# Design review: a two-helix minibinder against a phasin domain protein

## How the starting design sat

The target was a phasin domain-containing protein from Legionellales; the sequence used may be one domain of it. Phasins are best known as proteins that coat bacterial storage granules.

Target sequence: MTNNKDKVYYYIVQCNNMENIMTQYNFERWSEMAKKIQEPFQAIAELNVKTLQGLSYLKPDELAQVKKPEEMLEKQINLAVENGHKALDYMQKSFQIIEKAMLSFVQEAKKTTAEVKK

Starting design: SKIRELFERTREEVREFREYIEINLKAAEGVDDPDLEDKREKAIRAYRDWIDILEELDDFYDFFIELLA

Predicted starting complex, target first:
């Protein structure tokens, strides 16, 4: 015959175990979500460095070598246009990274739903 | 963290690029030829627009680097 104190202690123990399991499960889920969020941010950060390294300009020694002001201005304008094209290419690549990240979040949401049903 | 290191590298690239863009802007501003005024204005506008973009990028990376500190 189980007395009320034993039932109360059992309930308290089960609540503590449930809280610990939910805390561990939420930490593991948060860690997986953090990795899924970190990957696209790292990819964008790497793309930023590569894009900036690829931008064009006249260096000081190149400016000194251009003797005609018209030629200098034409080169400057052409390089600015070229950099504009590189910025557009960057936008396209950034969109691809964001799209891939969105698909990964959909896949993670499906995984979470399956784990809850089990 | 790897992301903080990449943001710091990117901020240095932004600052280096801006430095050269400013040098190019000053060279264009120094052109004193009435026959070239249209091209001069186009070059100045393009490089001032780039400086504005790079200032916004510098502020963006400063904010996130401090946040990740």
């Amino acid at each position: 015959m189980t007395n009320n104190k034993d039932k109360v202690y059992y309930y308290i123990v089960q609540c503590n175990n449930m809280e610990n399991i939910m805390t561990q499960y939420n930490f593991e889920r948060w860690s997986e979500m953090a990795k899924k969020i970190q990957e696209p941010f790292q990819a964008i950060a790497e793309l930023n460095v590569k894009t900036l390294q690829g931008l064009s300009y006249l260096k000081p020694d190149e400016l000194a070598q251009v003797k005609k002001p018209e030629e200098m201005l034409e080169k400057q304008i052409n390089l600015a246009v070229e950099n504009g094209h590189k910025a557009l290419d960057y936008m396209q690549k950034s969109f691809q990274i964001i799209e891939k990240a969105m698909l990964s979040f959909v896949q993670e949401a499906k995984k979470t739903t399956a784990e809850v049903k089990k | 963290s790897k992301i903080r290191e990449l943001f710091e590298r990117t901020r240095e690239e932004v600052r280096e690029f801006r430095e050269y863009i400013e040098i190019n802007l000053k060279a264009a501003e120094g052109v004193d030829d009435p026959d070239l005024e249209d091209k001069r204005e186009k070059a100045i506008r393009a490089y001032r627009d780039w400086i504005d973009i790079l200032e916004e990028l510098d502020d963006f990376y400063d904010f996130f680097i401090e946040l990740l500190a």

The binder was a 69-residue minibinder: two helices joined by a loop. Helix 1 ran along the target from Gln38 past Ala45 and Leu52 to the loop around Tyr57 and Pro60. The binder's Asn24, near the end of that helix, hydrogen-bonded with the target's Leu58 backbone and with Gln76. In the connecting loop, Val31 and Leu36 rested on the target's Pro69 and Leu73. Helix 2 then came back along the target: its Lys39 formed salt bridges with Glu70 and Glu74, Tyr47 met Gln76 and Ala80, and Trp50 lay against Asn83.

Every structure and every effect on binding described here was computed from models, not measured, and should be read as a prediction.

## Helix 1 from Thr10 to Ala28, and the end of helix 2

**Round 1** changed one residue in helix 1, Ile21Ser. The old isoleucine only grazed the target's Tyr57. The edit was predicted to strengthen binding, so Ser21 was carried forward. Serine had no steady target contact, but the whole pose shifted: the binder's Ile3 reached Phe41, Phe7 reached Ile44, and Thr10 hydrogen-bonded with Asn48. The likely gain was in this new seating, not in anything serine touched.

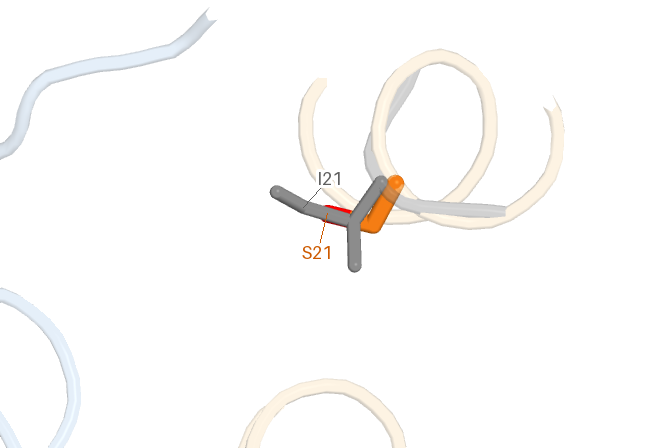
Ile21Ser, with the old side chain in gray and the new one in orange, the old binder laid onto the new pose; no target residue is close enough to be drawn. Dashes in these pictures mark polar contacts in a single prediction; the text goes by what most predictions agree on, which may be fewer bonds.

Round 2 paired Thr10Asp with Ala28Val, both in helix 1. Thr10 hydrogen-bonded with the target's Asn48 and also touched Leu52; Ala28 only skimmed Met72, Leu73 and Gln76. The prediction showed no real change, and the best design so far stayed as it was. Asp10 kept its predecessor's contacts. Val28 sat more firmly on Leu73 and Gln76, but Asn24's backbone lost its hydrogen bond to Gln76, which may have offset the gain.

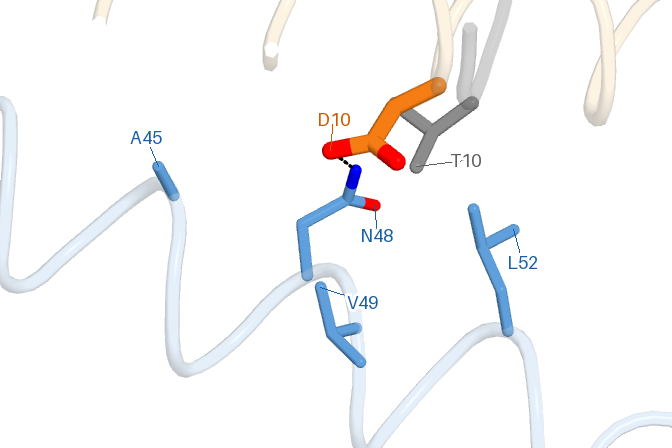
Thr10Asp, with the target's Ala45, Asn48, Val49 and Leu52.

Round 3 moved to helix 2 with Asp49Asn and Leu67Arg. Asp49 brushed the target's Val8, while Leu67 sat among Phe27, Trp30, Ser31, Ala34 and Phe41. The pair came out level with the best design so far and was not kept. Neither new residue held a steady contact. The pose shifted, and the binder's Lys2, Leu6 and Arg9 touched Gln42, Glu46 and Val49. Those contacts may have compensated, though they do not fully explain the result.

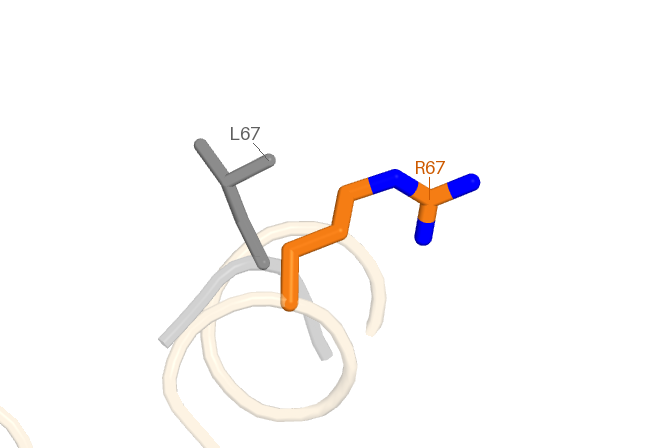
Leu67Arg, with the old binder laid onto the new pose; no target residue is close enough to be drawn.

Round 4 combined Val14Met and Asn24Ser in helix 1. Val14 lay on the target's Leu52. Asn24's side chain hydrogen-bonded with Leu58's backbone and with Gln76, its backbone also bonded to Gln76, and it touched Leu63. Predicted binding was about the same, so neither edit was kept. Met14 extended its contact to Leu55, whereas Ser24 retained only the backbone hydrogen bond. The longer methionine may have made up for what serine lost, but the pair was not separated.

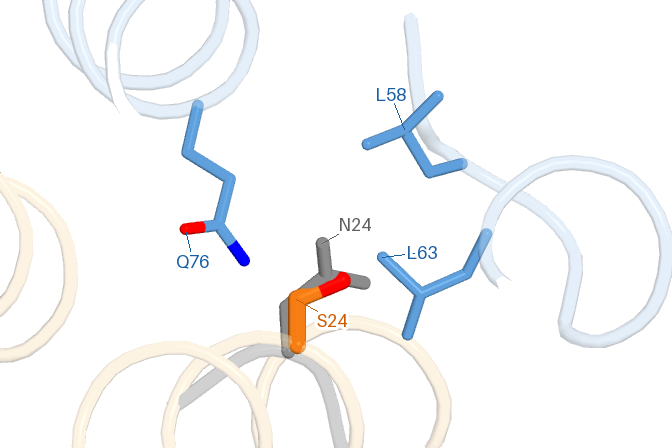
Asn24Ser, with the target's Leu58, Leu63 and Gln76.

## The start of helix 1 and the far half of helix 2

Round 5 joined Ile3Leu, near the start of helix 1, to Glu56Gly in helix 2. Ile3 touched the target's Gln38, Phe41 and Gln42; Glu56 rested on Tyr11. The pair was predicted to weaken binding and was dropped. Leu3 held only Phe41, and Gly56, having no side chain, left Tyr11 uncovered. Either loss could have contributed.

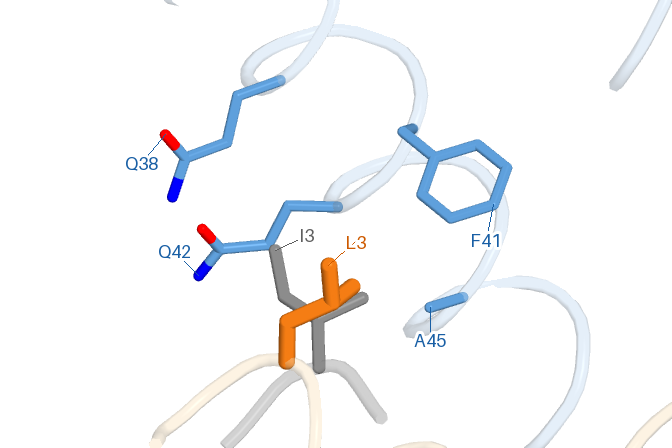
Ile3Leu, with the target's Gln38, Phe41, Gln42 and Ala45.

Round 6 tried Leu57Met alone. In helix 2, Leu57 lay against the target's Tyr90 and Met91. The prediction barely moved, and leucine stayed. Met57 touched the same two residues, as might be expected when one nonpolar side chain replaces another of similar size.

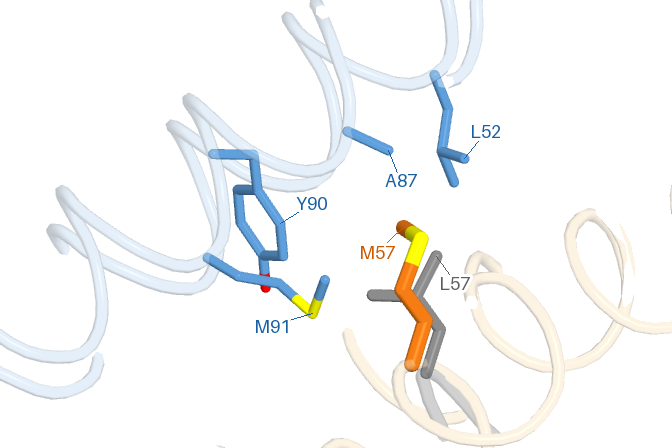
Leu57Met, with the target's Leu52, Ala87, Tyr90 and Met91.

Round 7 was another single edit, Glu66Asp, near the end of helix 2. Glu66 made only passing contact with the target's Phe27. The result was level with the best design so far, which stayed unchanged. Asp66 met Phe27 more firmly, but it carried the same charge, so a small effect was plausible.

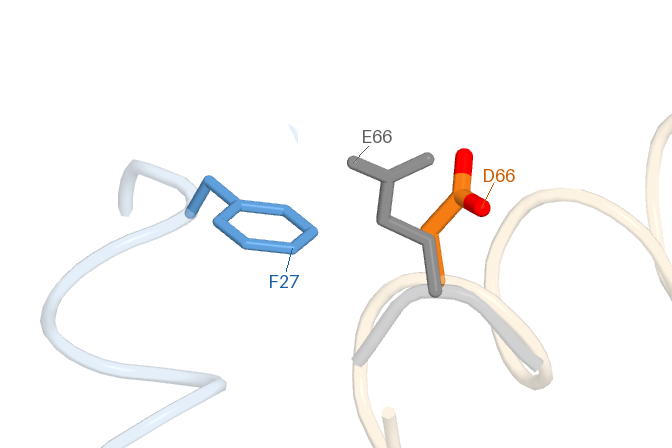
Glu66Asp, with the target's Phe27.

Round 8 returned to helix 1 with Ile3Leu and Leu6Lys. Ile3 still covered Gln38, Phe41 and Gln42, and Leu6 rested on the target's Ala45 and Val49. Predicted binding was essentially unchanged, and neither edit went forward. Leu3 gave up Gln38 and Lys6 gave up Val49, while the hydrogen bonds from Thr10 and Tyr61 to Asn48 disappeared. New contacts from Glu13 and Phe17 to Leu52 may have balanced those losses.

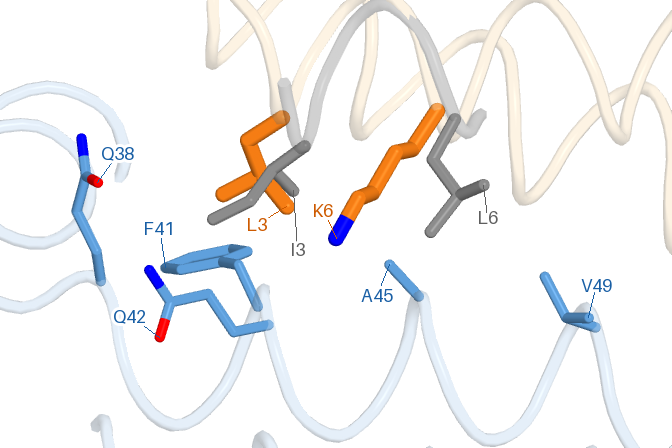
Ile3Leu and Leu6Lys, with the target's Gln38, Phe41, Gln42, Ala45 and Val49.

Round 9 changed two neighbors on helix 1, Ile3Ser and Phe7Gln. Ile3 had the contacts already described; Phe7 sat on the target's Ile44 and Ala45. This pair came out behind in the prediction, and both original residues stayed. Ser3 scarcely met Gln42, and Gln7 had no steady contact. Polar side chains probably suited this largely nonpolar patch less well, though the two edits cannot be told apart.

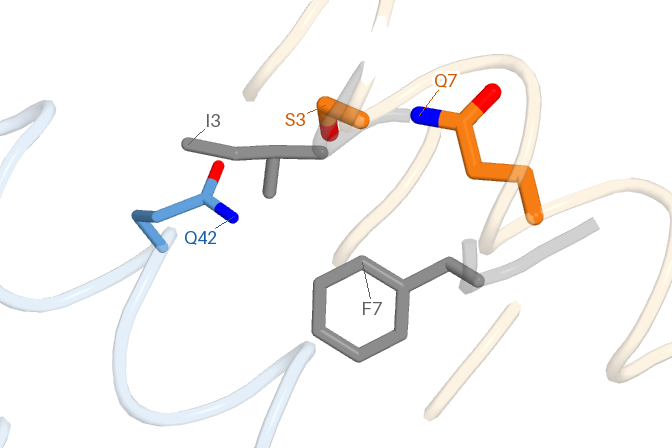
Ile3Ser and Phe7Gln, with the old binder laid onto the new pose and the target's Gln42.

## Asn24, Trp50 and Phe60

Round 10 put Ile3Leu together with Asn24Leu. Ile3 touched Gln38, Phe41 and Gln42, and Asn24 made its hydrogen bonds to Leu58's backbone and Gln76. The pair was predicted to weaken binding by a large margin and was rejected. Leu3 lost Gln38; Leu24 kept only its backbone bond to Gln76. Ser24 had kept no more than that in a level round, so the trouble may have been a nonpolar side chain in a polar spot.

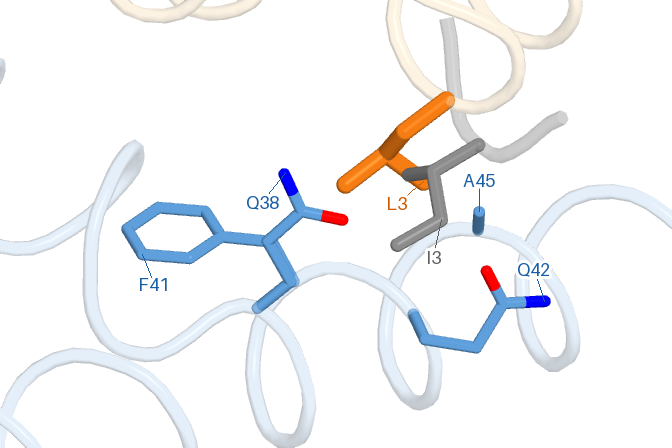
Ile3Leu, with the target's Gln38, Phe41, Gln42 and Ala45.

Round 11 tested Asn24Leu again, this time with Trp50Ile in helix 2. Asn24 had the same hydrogen bonds as before, and Trp50 spread over the target's Leu55, Ala80, Asn83, Gly84 and Ala87. Once more the prediction fell far behind, and the best design so far was untouched. Ile50 reached only Ala80 and Asn83. The pose shifted, and Tyr20 lost Lys59 and Pro60. Isoleucine's smaller surface probably added to the loss, but Leu24 was present too.

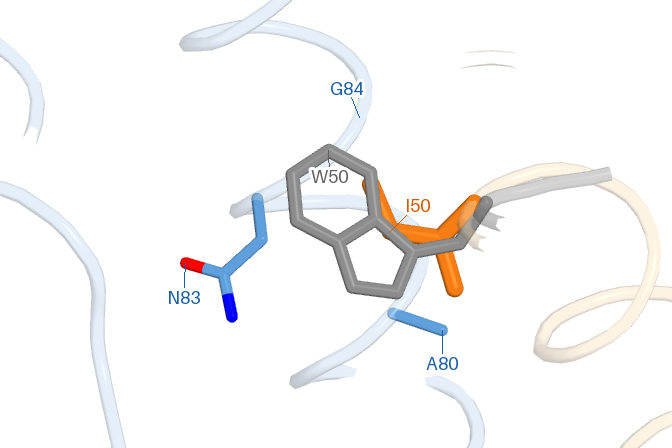
Trp50Ile, with the old binder laid onto the new pose and the target's Ala80, Asn83 and Gly84.

Round 12 paired Phe7Tyr in helix 1 with Phe60His in helix 2. Phe7 rested on Ile44 and Ala45; Phe60 was surrounded by the target's Met18, Tyr90, Ser94 and Phe95. The outcome was a predicted tie, so both phenylalanines stayed. Tyr7 kept its contacts and hydrogen-bonded with Phe41's backbone. His60 touched only Tyr90 but hydrogen-bonded with Tyr90 and Ser94, and those polar links may have repaid the lost nonpolar contact.

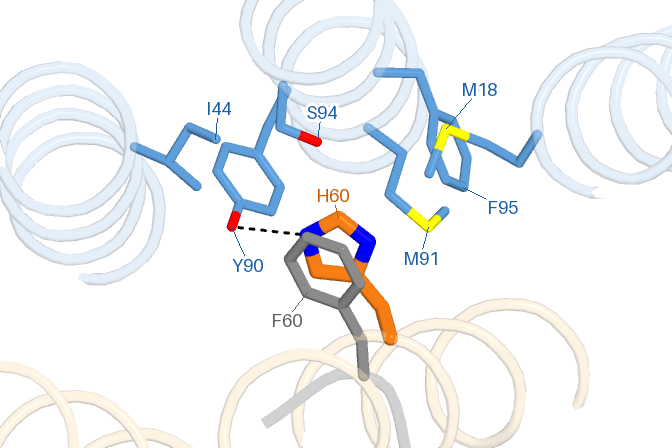
Phe60His, with the target's Met18, Ile44, Tyr90, Met91, Ser94 and Phe95.

## Both helices, from Leu6 to Leu67

Round 13 made Leu6Ile in helix 1 and Leu57Met in helix 2. Leu6 touched Ala45 and Val49, and Leu57 touched Tyr90 and Met91. The pair came out ahead in the prediction, and both edits joined Ser21 in the best design so far. Ile6 held only Ala45 and Met57 only Tyr90, while Phe7 gained Asn48 and Glu13 gained Leu52. Met57 alone had made no predicted difference, so the gain came from Ile6 or from the combination; the contacts do not settle which.

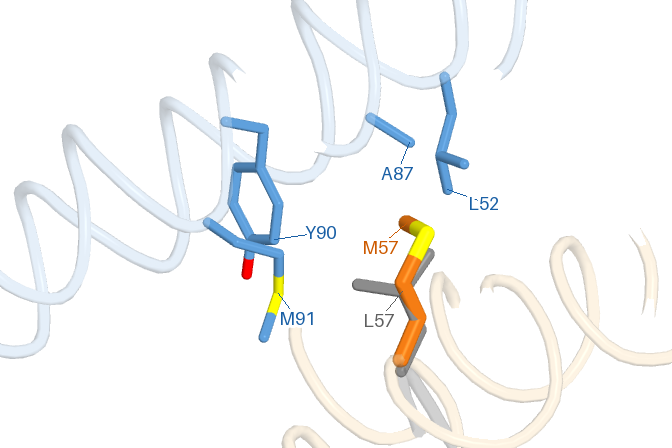
Leu57Met, with the target's Leu52, Ala87, Tyr90 and Met91.

Round 14 combined Ile23Phe and Phe60Met. Ile23, in helix 1, lay on the target's Pro60. Phe60 now covered Met18, Tyr90, Met91, Ser94, Phe95 and Ile98. Predicted binding was weaker, and the edits were left out. Phe23 added Leu63, but Met60 lost Met18, Ser94 and Ile98. Methionine had neither phenylalanine's ring nor the hydrogen bonds seen with histidine, which may be why it fared worse.

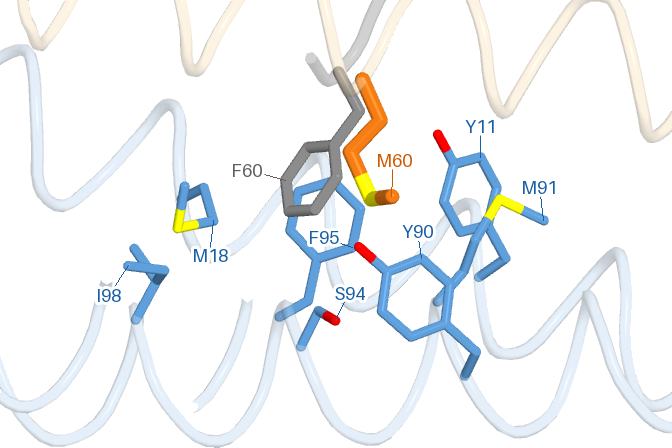
Phe60Met, with the target's Tyr11, Met18, Tyr90, Met91, Ser94, Phe95 and Ile98.

Round 15 set Tyr20Gly in helix 1 beside Asp49Asn in helix 2. Tyr20 lay over the target's Tyr57, Lys59 and Pro60; Asp49 touched Asn4. The pair was predicted to weaken binding severely, and neither edit survived. Gly20 merely brushed Tyr57, and Asn49 hardly met Asn4. Asn49 had also been present in a level round, so the missing tyrosine side chain is the likelier cause, though not a proven one.

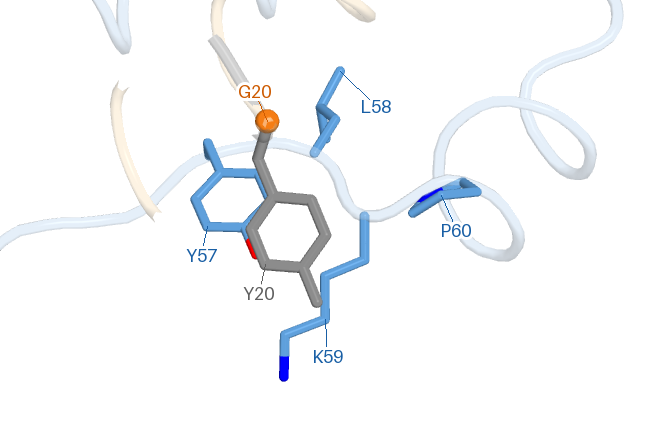
Tyr20Gly, with the target's Tyr57, Leu58, Lys59 and Pro60.

Round 16 was the single edit Lys39Leu, at the start of helix 2. Lys39 formed salt bridges with the target's Glu70 and Glu74 and also lay along Leu73. The computed effect was negligible, and lysine stayed. Leu39 gave up the salt bridges, kept the other contacts and added Ile77. Nonpolar contact had probably stood in for charge.

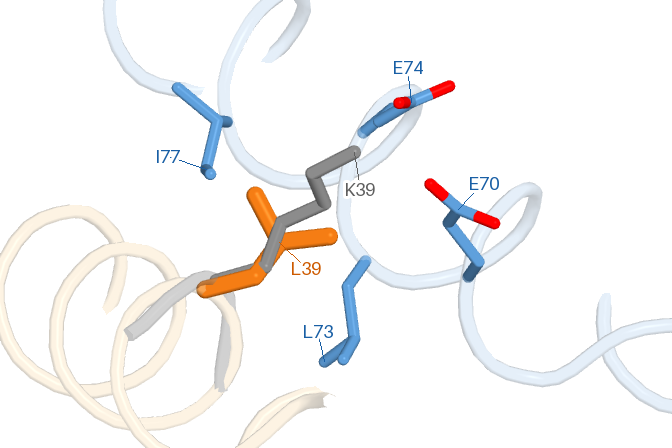
Lys39Leu, with the target's Glu70, Leu73, Glu74 and Ile77.

Round 17 changed helix 2 twice, with Glu56Val and Leu67Asn. Glu56 rested on Tyr11. Leu67 filled the space between Phe27, Trp30, Ser31, Ala34 and Phe41, and its backbone hydrogen-bonded with Ser31. The pair was predicted to weaken binding and was discarded. Val56 turned to Met91, and Asn67 kept only Phe27. A polar side chain probably suited that nonpolar pocket poorly, although Arg67 had earlier come out level in a shifted pose.

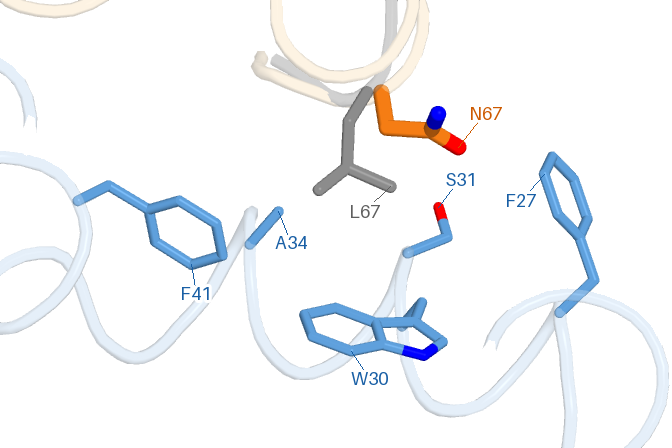
Leu67Asn, with the target's Phe27, Trp30, Ser31, Ala34 and Phe41.

Round 18 tried Glu56Asp with Tyr61Phe, also in helix 2. Glu56 touched Tyr11, and Tyr61 lay against the target's Asn48 and Tyr90. The prediction put the pair level with the best design so far, which was kept. The shorter Asp56 lost steady contact, but Phe61 held both of its neighbors. Tyr61 had no hydrogen bond to the target in this pose, so losing its hydroxyl probably cost little.

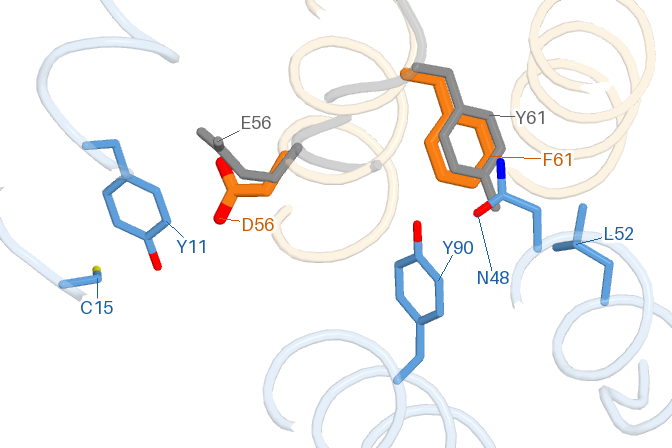
Tyr61Phe and Glu56Asp, with the target's Tyr11, Cys15, Asn48, Leu52 and Tyr90.

Round 19 isolated Ile3Leu. Ile3 again touched Gln38, Phe41 and Gln42. By itself, the edit was predicted to weaken binding, and isoleucine remained. Leu3 lost Gln38, and nearby Ile6, Phe7 and Thr10 lost Ala45, Asn48 and Val49 respectively. The binder's Arg45 also came close to the target's Lys5, where like charges would repel, a possible further cost.

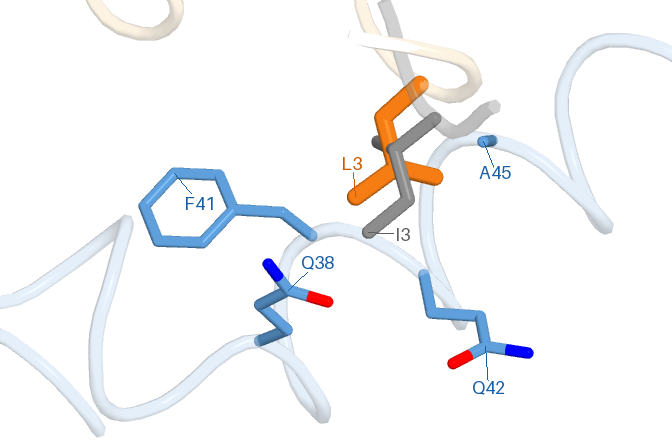
Ile3Leu, with the target's Gln38, Phe41, Gln42 and Ala45.

## The final design

The best design overall was the one from round 13, carrying Leu6Ile, Ile21Ser and Leu57Met. It was predicted to bind far more strongly than the starting design.

Final design: SKIREIFERTREEVREFREYSEINLKAAEGVDDPDLEDKREKAIRAYRDWIDILEEMDDFYDFFIELLA

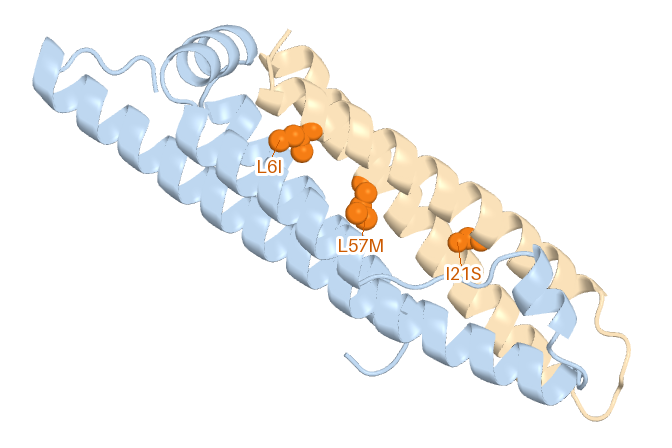
The whole final complex, with the target in pale blue, the binder in pale orange, and the side chains that differ from the start as orange spheres.

## What this target wants from a binder

The predictions favor a long, mostly nonpolar face on both helices, with polar groups at a few defined points.

On helix 1, position 3 favors isoleucine against Gln38, Phe41 and Gln42. Leucine was predicted to be worse alone, though it came out level beside Lys6. Position 7 favors an aromatic ring over Ile44 and Ala45; tyrosine was tolerated, while glutamine appeared only in a losing pair. Isoleucine at position 6 is a reasonable choice, but its benefit was never separated from Met57. Position 20 probably needs a large aromatic side chain over Tyr57, Lys59 and Pro60. Position 24 should stay polar, facing Leu58's backbone and Gln76: both pairs containing leucine there fell far behind, while serine came out level beside Met14. Position 21 has little target to touch, and serine served it well.

On helix 2, a broad tryptophan at position 50 looks worth keeping over Leu55, Asn83, Gly84 and Ala87, although its replacement was tested only beside Leu24. Position 60, near Met18, Tyr90 and Phe95, suits phenylalanine and seems to accept histidine; methionine is a riskier choice. Leucine remains the safer option at position 67, because the evidence on polar replacements is mixed. Position 39 accepts either a lysine that pairs with Glu70 and Glu74 or a leucine that rests on Leu73 and Ile77.

Above all, the predictions advise against removing large side chains from the contact face, putting leucine at position 24, and assuming that similar nonpolar residues are interchangeable.